Scientist: The target is a nucleotide pyrophosphohydrolase from Marinobacter sp., with this sequence: MLESNINEAADSCHGAALSAGWWHDLETGERIDRNVGEMLCLIHSEISEAMEGHRKNLPDDKLPHRPMIEVELADALIRILDVSKGLNLDIGGAVAEKMAFNMTRPDHKPENRKKANGKKY

The starting minibinder is: MSSKELIRVFNIAYSKIAKGEATQEEIMSELNRVKKLLKSEQDEDNLLIFMHLARNYYATREPEALKTIENFIKRLEKWERRR

Predicted structure:
């Protein structure tokens, strides 16, 4: 359920991006290789906007019934799901597996896992 | 499944959508089944595009959204003839 729900969301987000022409050459119709670093940077830009919206307690400009942080986090999620499907990644499977792994974390080694994850900062 | 067979699936689905003969759930269920039969990344991309355009029509019921589906199929037919 969780895995398939996420992968269905990824298909939907990717279908929208495909429809907008982001993954194909407009003249030939052929799939293009996109710059992965650029796509990841654009995800970061949405997170930065979410932080700014939260800090200023702003509503969203386009969806003013929602707080800006909510919409910017949704934009980031849309980009993550689009990129995941565009790179043929099993994001739903990865989420389900990682959540299960986190639940089985041994009591004896929580600091070792925290230390490993801390290196990412 | 060949690219020509996929275009035929799209035309059949479009006809059902335009005539009001299928629900969104029925259309998406059939297209998800077809997804498993595709052999190329480009055909899978085209299926995901069709599914997105169909979802947009069912969400809005706008004649322009229905025309967009028709135009997409026509572009695929033109592309296929060039091969």
């Amino acid at each position: 359920m969780l895995e398939s729900n996420i992968n269905e969301a990824a298909d939907s987000c990717h279908g929208a991006a495909l429809s907008a022409g982001w993954w194909h050459d407009l003249e030939t119709g052929e799939r293009i290789d996109r710059n992965v670093g650029e796509m990841l940077c654009l995800i970061h830009s949405e997170i930065s906007e979410a932080m700014e919206g939260h800090r200023k307690n702003l509503p969203d400009d386009k969806l003013p019934h929602r707080p800006m942080i909510e919409v910017e986090l949704a934009d980031a999620l849309i980009r993550i799901l689009d990129v995941s499907k565009g790179l043929n990644l099993d994001i739903g499977g990865a989420v389900a597996e990682k959540m299960a792994f986190n639940m089985t974390r041994p009591d004896h080694k929580p600091e070792n896992r925290k230390k490993a994850n801390g290196k990412k900062y | 499944m060949s690219s020509k067979e996929l275009i035929r699936v799209f035309n059949i689905a479009y006809s059902k959508i335009a005539k009001g003969e299928a629900t969104q759930e029925e259309i998406m269920s059939e297209l998800n089944r077809v997804k498993k039969l595709l052999k190329s990344e480009q055909d899978e991309d085209n299926l995901l595009i069709f599914m997105h355009l169909a979802r947009n029509y069912y969400a809005t019921r706008e004649p322009e959204a229905l025309k967009t589906i028709e135009n997409f199929i026509k572009r695929l037919e033109k592309w296929e003839r060039r091969r």

Colleague: All structures and outcomes here come from computational prediction, not measurement, and real binding may differ.

Scientist: What do E44→D and H52→F do in the binder's third helix?

Colleague: The mutant is computed to be unfavorable. E44 forms a salt bridge with target K85, which the shorter aspartate loses. F52 keeps the histidine's contacts with target G15 and A16 and adds S19. Either mutation could be responsible, so the parent sequence stays.

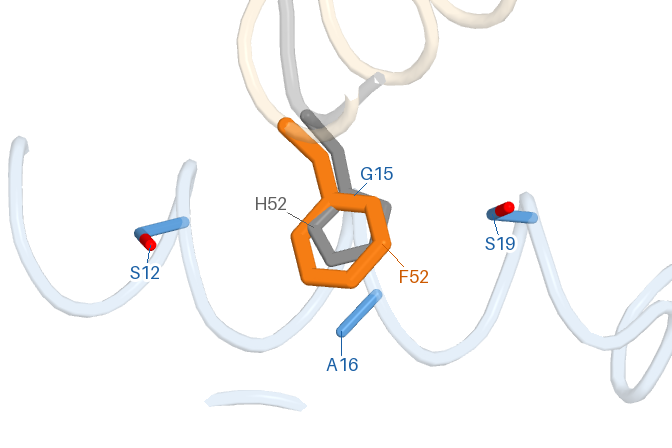
H52→F near target S12, G15, A16 and S19, with the old side chain gray, the new one orange and target residues blue. The close-ups each come from a single predicted structure, whose polar contacts are dashed; the text counts only contacts that most of the models share.

Scientist: And Q42→H, L48→M and H52→M, all in that helix?

Colleague: They are strongly disfavored by the calculation, which finds no reliable docking arrangement. In the parent, Q42 only grazes the target, but L48 rests against target D11, L18 and K85. Flexible methionines may replace that leucine and the H52 ring poorly.

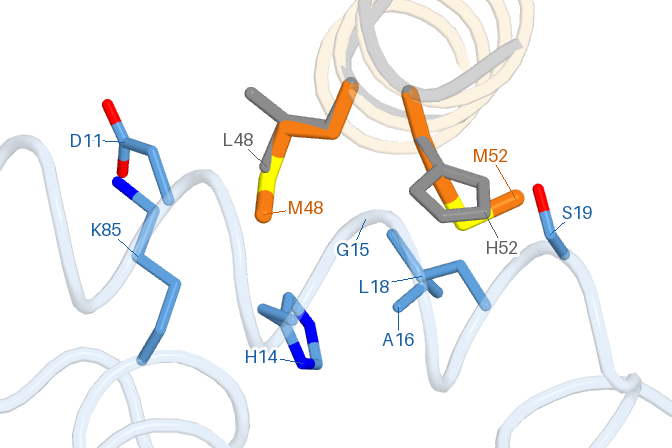
L48→M and H52→M overlaid on the parent's pose, near target D11, G15, A16, L18 and K85.

Scientist: How about K35→R, in the second helix, with L48→I?

Colleague: That pair is predicted to be very harmful, leaving the binder's placement uncertain. Arginine keeps the charge that pairs K35 with target D11. Isoleucine branches closer to the backbone than leucine and may fit less well, though the effects aren't separable.

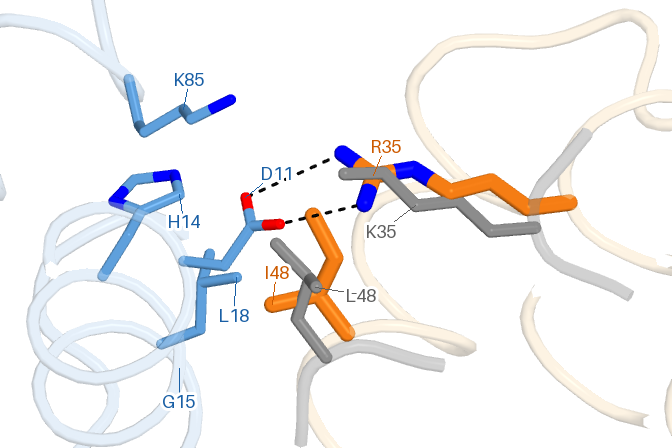
L48→I and K35→R near target D11, L18 and K85.

Scientist: What about Q42→H with E44→A?

Colleague: This is predicted to be harmless, though no gain, so the parent is unchanged. Neither new residue holds a steady contact. The bridge to target K85 disappears, and binder D45 stops packing against target R31. That bridge seems dispensable, which casts some suspicion on H52→F in the earlier pair.

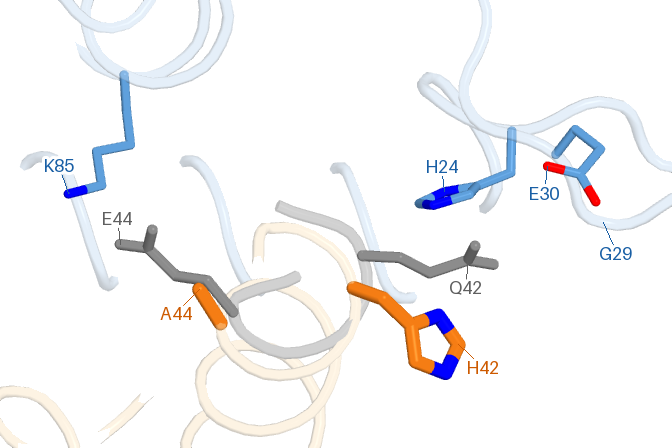
Q42→H and E44→A near target H24, G29, E30 and K85.

Scientist: Suppose L48→I comes with R55→I.

Colleague: The mutant is far inferior by the score, with no dependable model of the complex. Besides reshaping position 48, it removes the arginine's hydrogen bond to target S12, which isoleucine's side chain cannot supply.

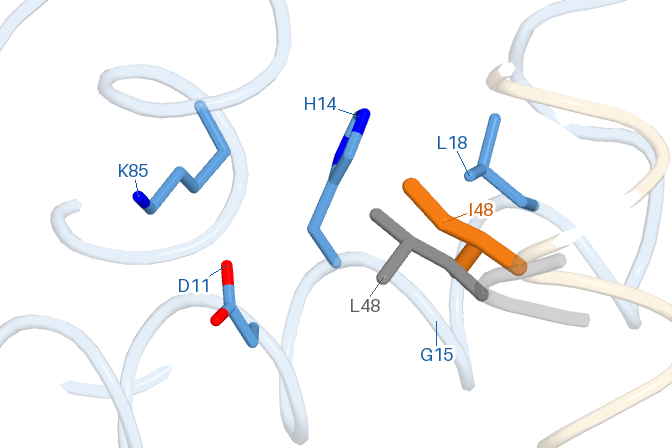
L48→I near target D11, H14, G15, L18 and K85.

Scientist: What happens with E41→Q, in the third helix, and R75→K, in the fourth?

Colleague: Together they are computed to be favorable, and this becomes the parent sequence. Q41 gives up the salt bridge to target R31 but still lies against it, and gains a hydrogen bond to target N88. Binder D45 loses its packing with R31. Neither residue at 75 contacts the target steadily here. The amide's ability to both donate and accept hydrogen bonds may help, but it isn't tested alone.

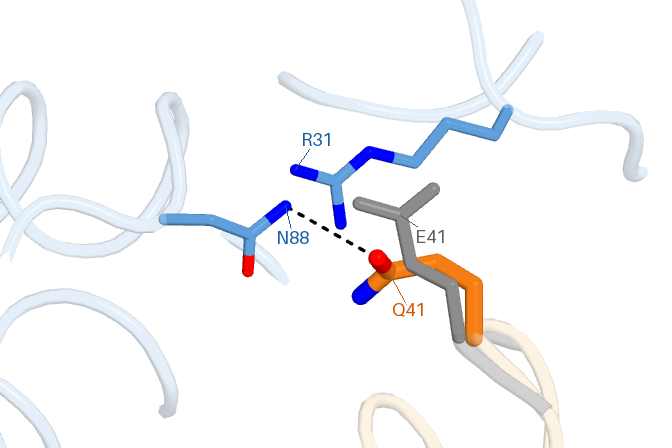
E41→Q near target R31 and N88.

Scientist: From that parent, what about I49→L and R55→K?

Colleague: They are about neutral by the score and aren't kept. L49 covers target L18 and S19 as isoleucine does, and K55 hydrogen-bonds to target S12. Binder Q41 and D45 gain hydrogen bonds to the target's K85 backbone and H14, respectively. Perhaps offsetting that, binder L48 leaves target L18, and binder E44 approaches the similarly charged target D11.

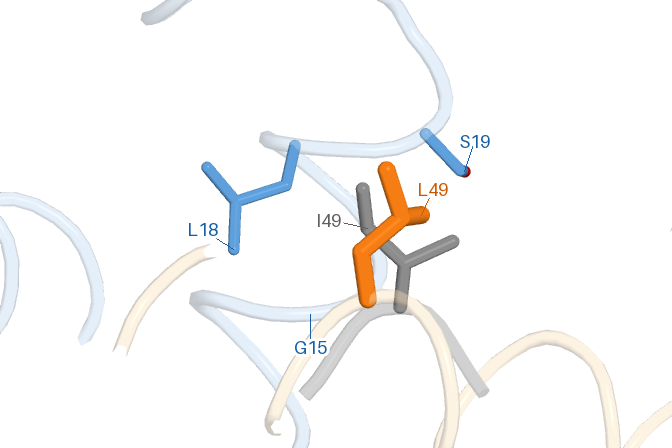
I49→L near target G15, L18 and S19.

Scientist: And N32→A, D45→Y and L48→V?

Colleague: The calculation strongly disfavors them and cannot place the binder reliably. N32, in the second helix, has no steady contact to lose. D45, however, hydrogen-bonds to target H24 and forms a salt bridge with target R31. Tyrosine removes that charge and adds bulk, while valine shortens the reach of position 48.

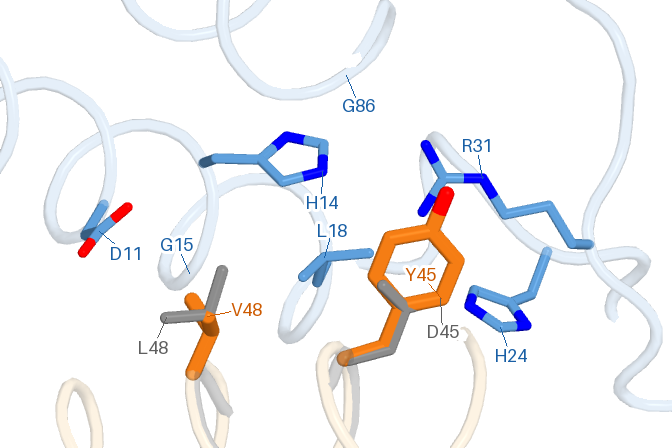
D45→Y and L48→V overlaid on the parent's pose, near target D11, L18, H24 and R31.

Scientist: What does Q42→S with L48→Y do?

Colleague: It is computed to be highly unfavorable. S42 makes no steady contact. Y48 keeps the leucine's partners and adds target H14, while binder H52 loses the contact it has with target S19 in this parent. The ring may disturb how the helix sits despite touching more residues.

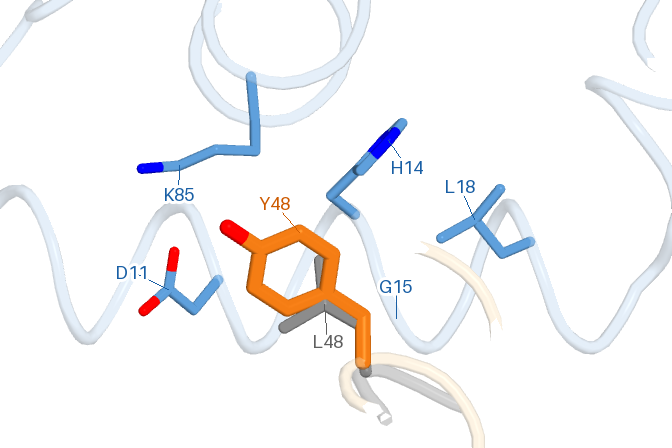
L48→Y near target D11, H14, G15, L18 and K85.

Scientist: How does K35→P fare with R55→K?

Colleague: It is inferior by the score. K55 again hydrogen-bonds to target S12, but P35 loses the salt bridge to target D11, and binder I49 slips off target S19. Proline also tends to disrupt helices, making it the likelier cause.

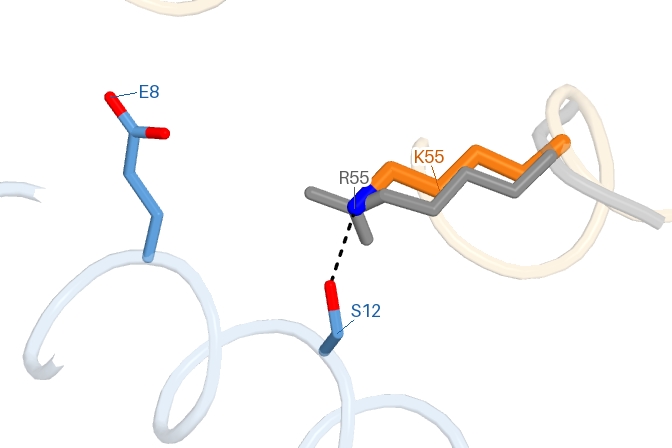
R55→K near target E8 and S12.

Scientist: What about D45→E and L48→F?

Colleague: These are predicted to be very harmful, and no trustworthy pose emerges. Glutamate keeps the charge, but its extra length may misalign it with target H24 and R31. The bulky phenylalanine could equally account for the result.

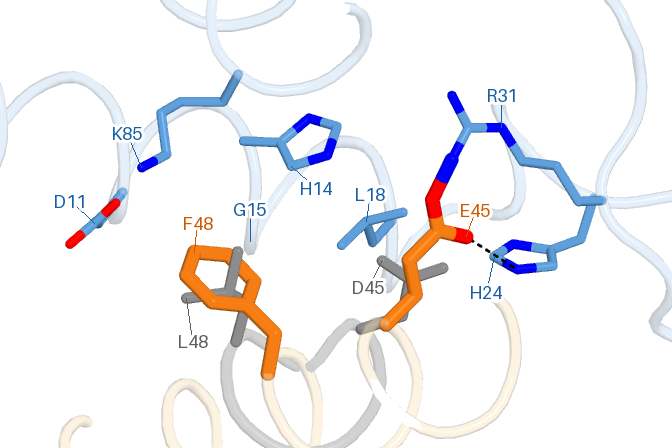
L48→F and D45→E near target D11, L18, H24, R31 and K85.

Scientist: And D45→H, I49→Y and H52→V?

Colleague: The combination is heavily disfavored by the calculation, with the docking unresolved. It removes the acid facing target R31, puts a large ring against target L18 and S19, and shrinks the side chain covering target G15 and A16. Any of these might matter.

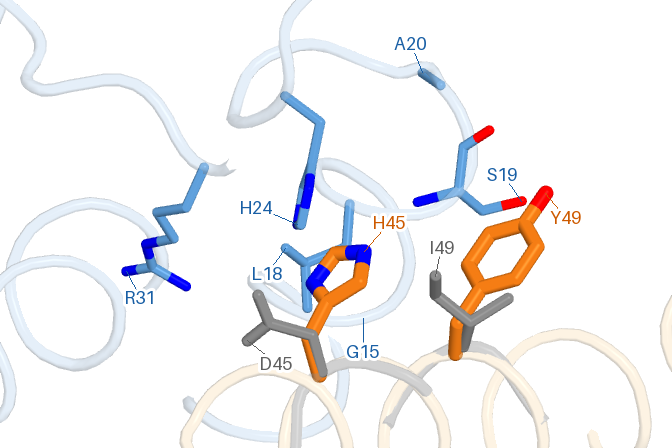
I49→Y and D45→H overlaid on the parent's pose, near target L18, S19, H24 and R31.

Scientist: What comes of D45→M, L53→R and R55→Q?

Colleague: They are computed to be strongly unfavorable, again without a credible pose. Methionine cannot reproduce the aspartate's polar contacts. L53 only brushes target S19 and R55 leans on target S12, so I suspect position 45 most, without proof.

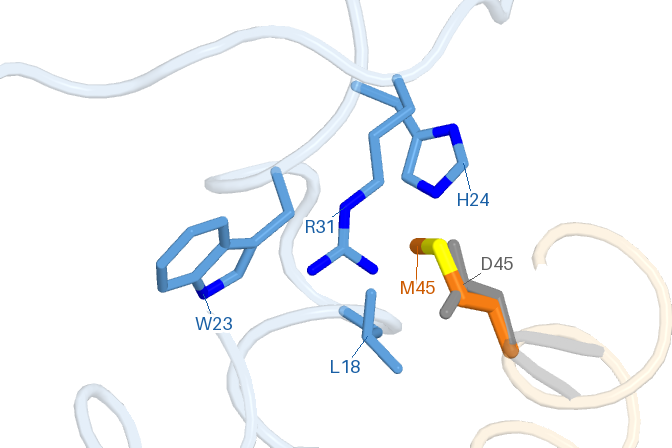
D45→M overlaid on the parent's pose, near target L18, W23, H24 and R31.

Scientist: How about L48→F, I49→V and R55→N?

Colleague: By the score, this mutant is far inferior. F48 keeps target D11 and L18 but trades K85 for H14. V49 retains the isoleucine's partners, while the short N55 loses target S12. Poor fit of the ring is plausible, though these modest shifts don't explain so large a drop.

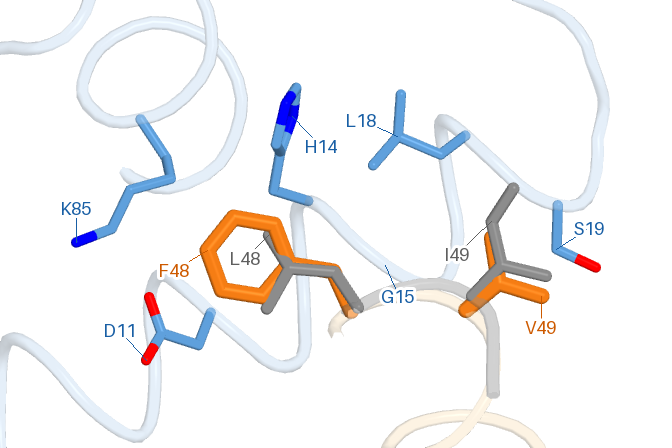
L48→F and I49→V near target D11, H14, L18, S19 and K85.

Scientist: What about F10→L, in the first helix, with I49→L?

Colleague: They are predicted to be helpful, and both enter the parent sequence. Position 10 has no steady target contact either way, and L49 still covers target L18 and S19. Binder Q41 leaves target R31 and hydrogen-bonds to the backbone of target K85 and G86. Binder L48 and R55 lose packing with target L18 and S12, respectively, and binder E44 nears target D11. Similar shifts accompany the neutral I49→L mutant, so contacts don't clearly explain the gain.

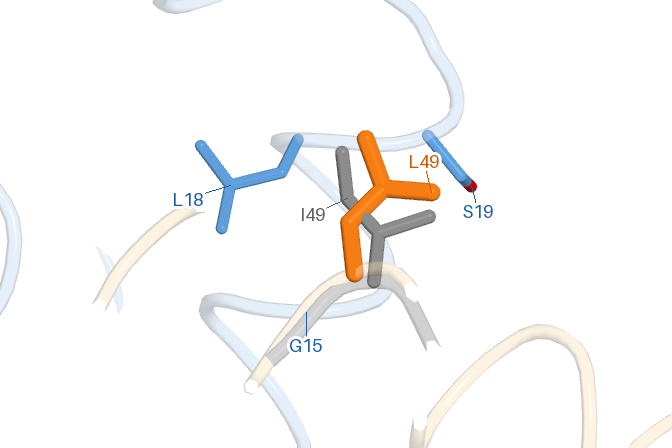
I49→L near target G15, L18 and S19.

Scientist: On that background, what do K35→S and L48→M do?

Colleague: They are predicted to be severely harmful, leaving no convincing complex. Both original residues engage target D11, K35 through charge and L48 through packing. Serine cannot make that salt bridge, and methionine may fit the leucine's place poorly.

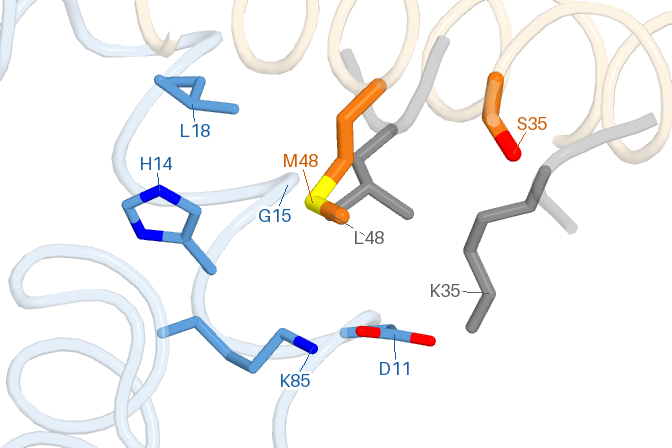
L48→M and K35→S near target D11, L18 and K85.

Scientist: And N32→R, R55→K and N56→K?

Colleague: This mutant is favored by the calculation, and all three mutations are kept. R32 now grazes target E8, K55 only skims target S12 as the arginine does, and K56, also in the third helix, has no steady contact. Binder K35 gains packing against target D11, and binder W79 gains a hydrogen bond to the backbone of target T28. Added positive charge may suit the acidic E8 and D11, but no single mutation can take credit.

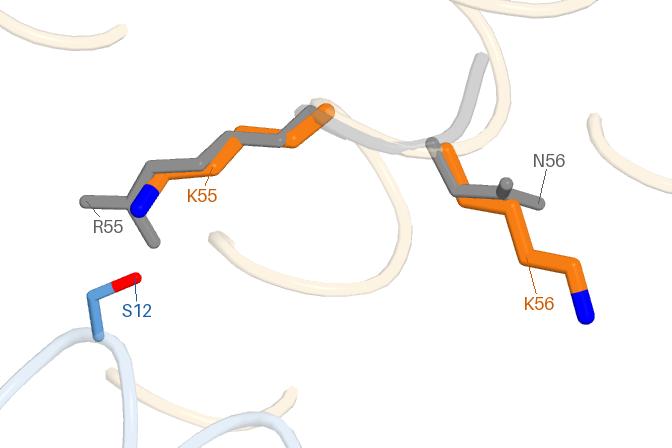
R55→K and N56→K near target S12.

Scientist: Which design is best overall?

Colleague: That mutant, which is far superior to the start by the score and has a confidently predicted interface. It carries F10→L, N32→R, E41→Q, I49→L, R55→K, N56→K and R75→K: MSSKELIRVLNIAYSKIAKGEATQEEIMSELRRVKKLLKSQQDEDNLLLFMHLAKKYYATREPEALKTIENFIKKLEKWERRR

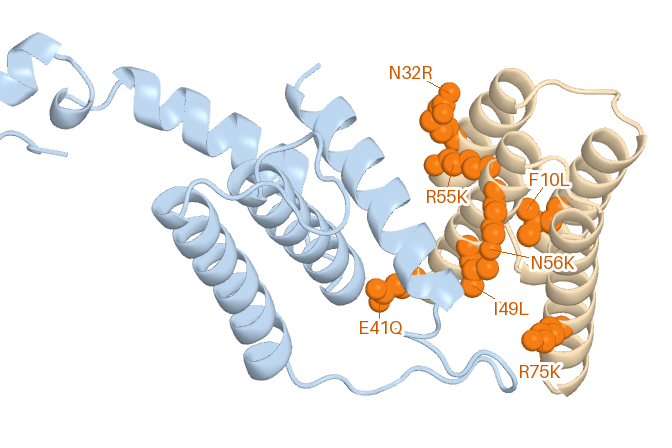
The final complex, with the target pale blue, the binder pale orange and side chains that differ from the start as orange spheres.

Scientist: What does this target want from a binder?

Colleague: The predictions favor a helix lying along the target's D11 to S19 stretch, with leucine at binder position 48, leucine or isoleucine at 49, and histidine at 52 over the small target residues G15, A16 and S19. Beside these, they favor a short acid at 45 for target H14, H24 and R31, a lysine at 35 for target D11, and an amide at 41 for the backbone of target K85 and G86. In the final model, binder K75, W79 and R82 also hydrogen-bond to the backbone of the target loop around L26 to T28, with K75 pairing with target E27 and W79 lying against the loop, although the last two binder positions are never varied.

Positions 42, 44 and 55 appear more tolerant. The predictions argue against proline at 35 and, above all, against replacing D45 or L48, even with similar residues. Every mutant that changes either of those two fares far worse, though always in company with other mutations.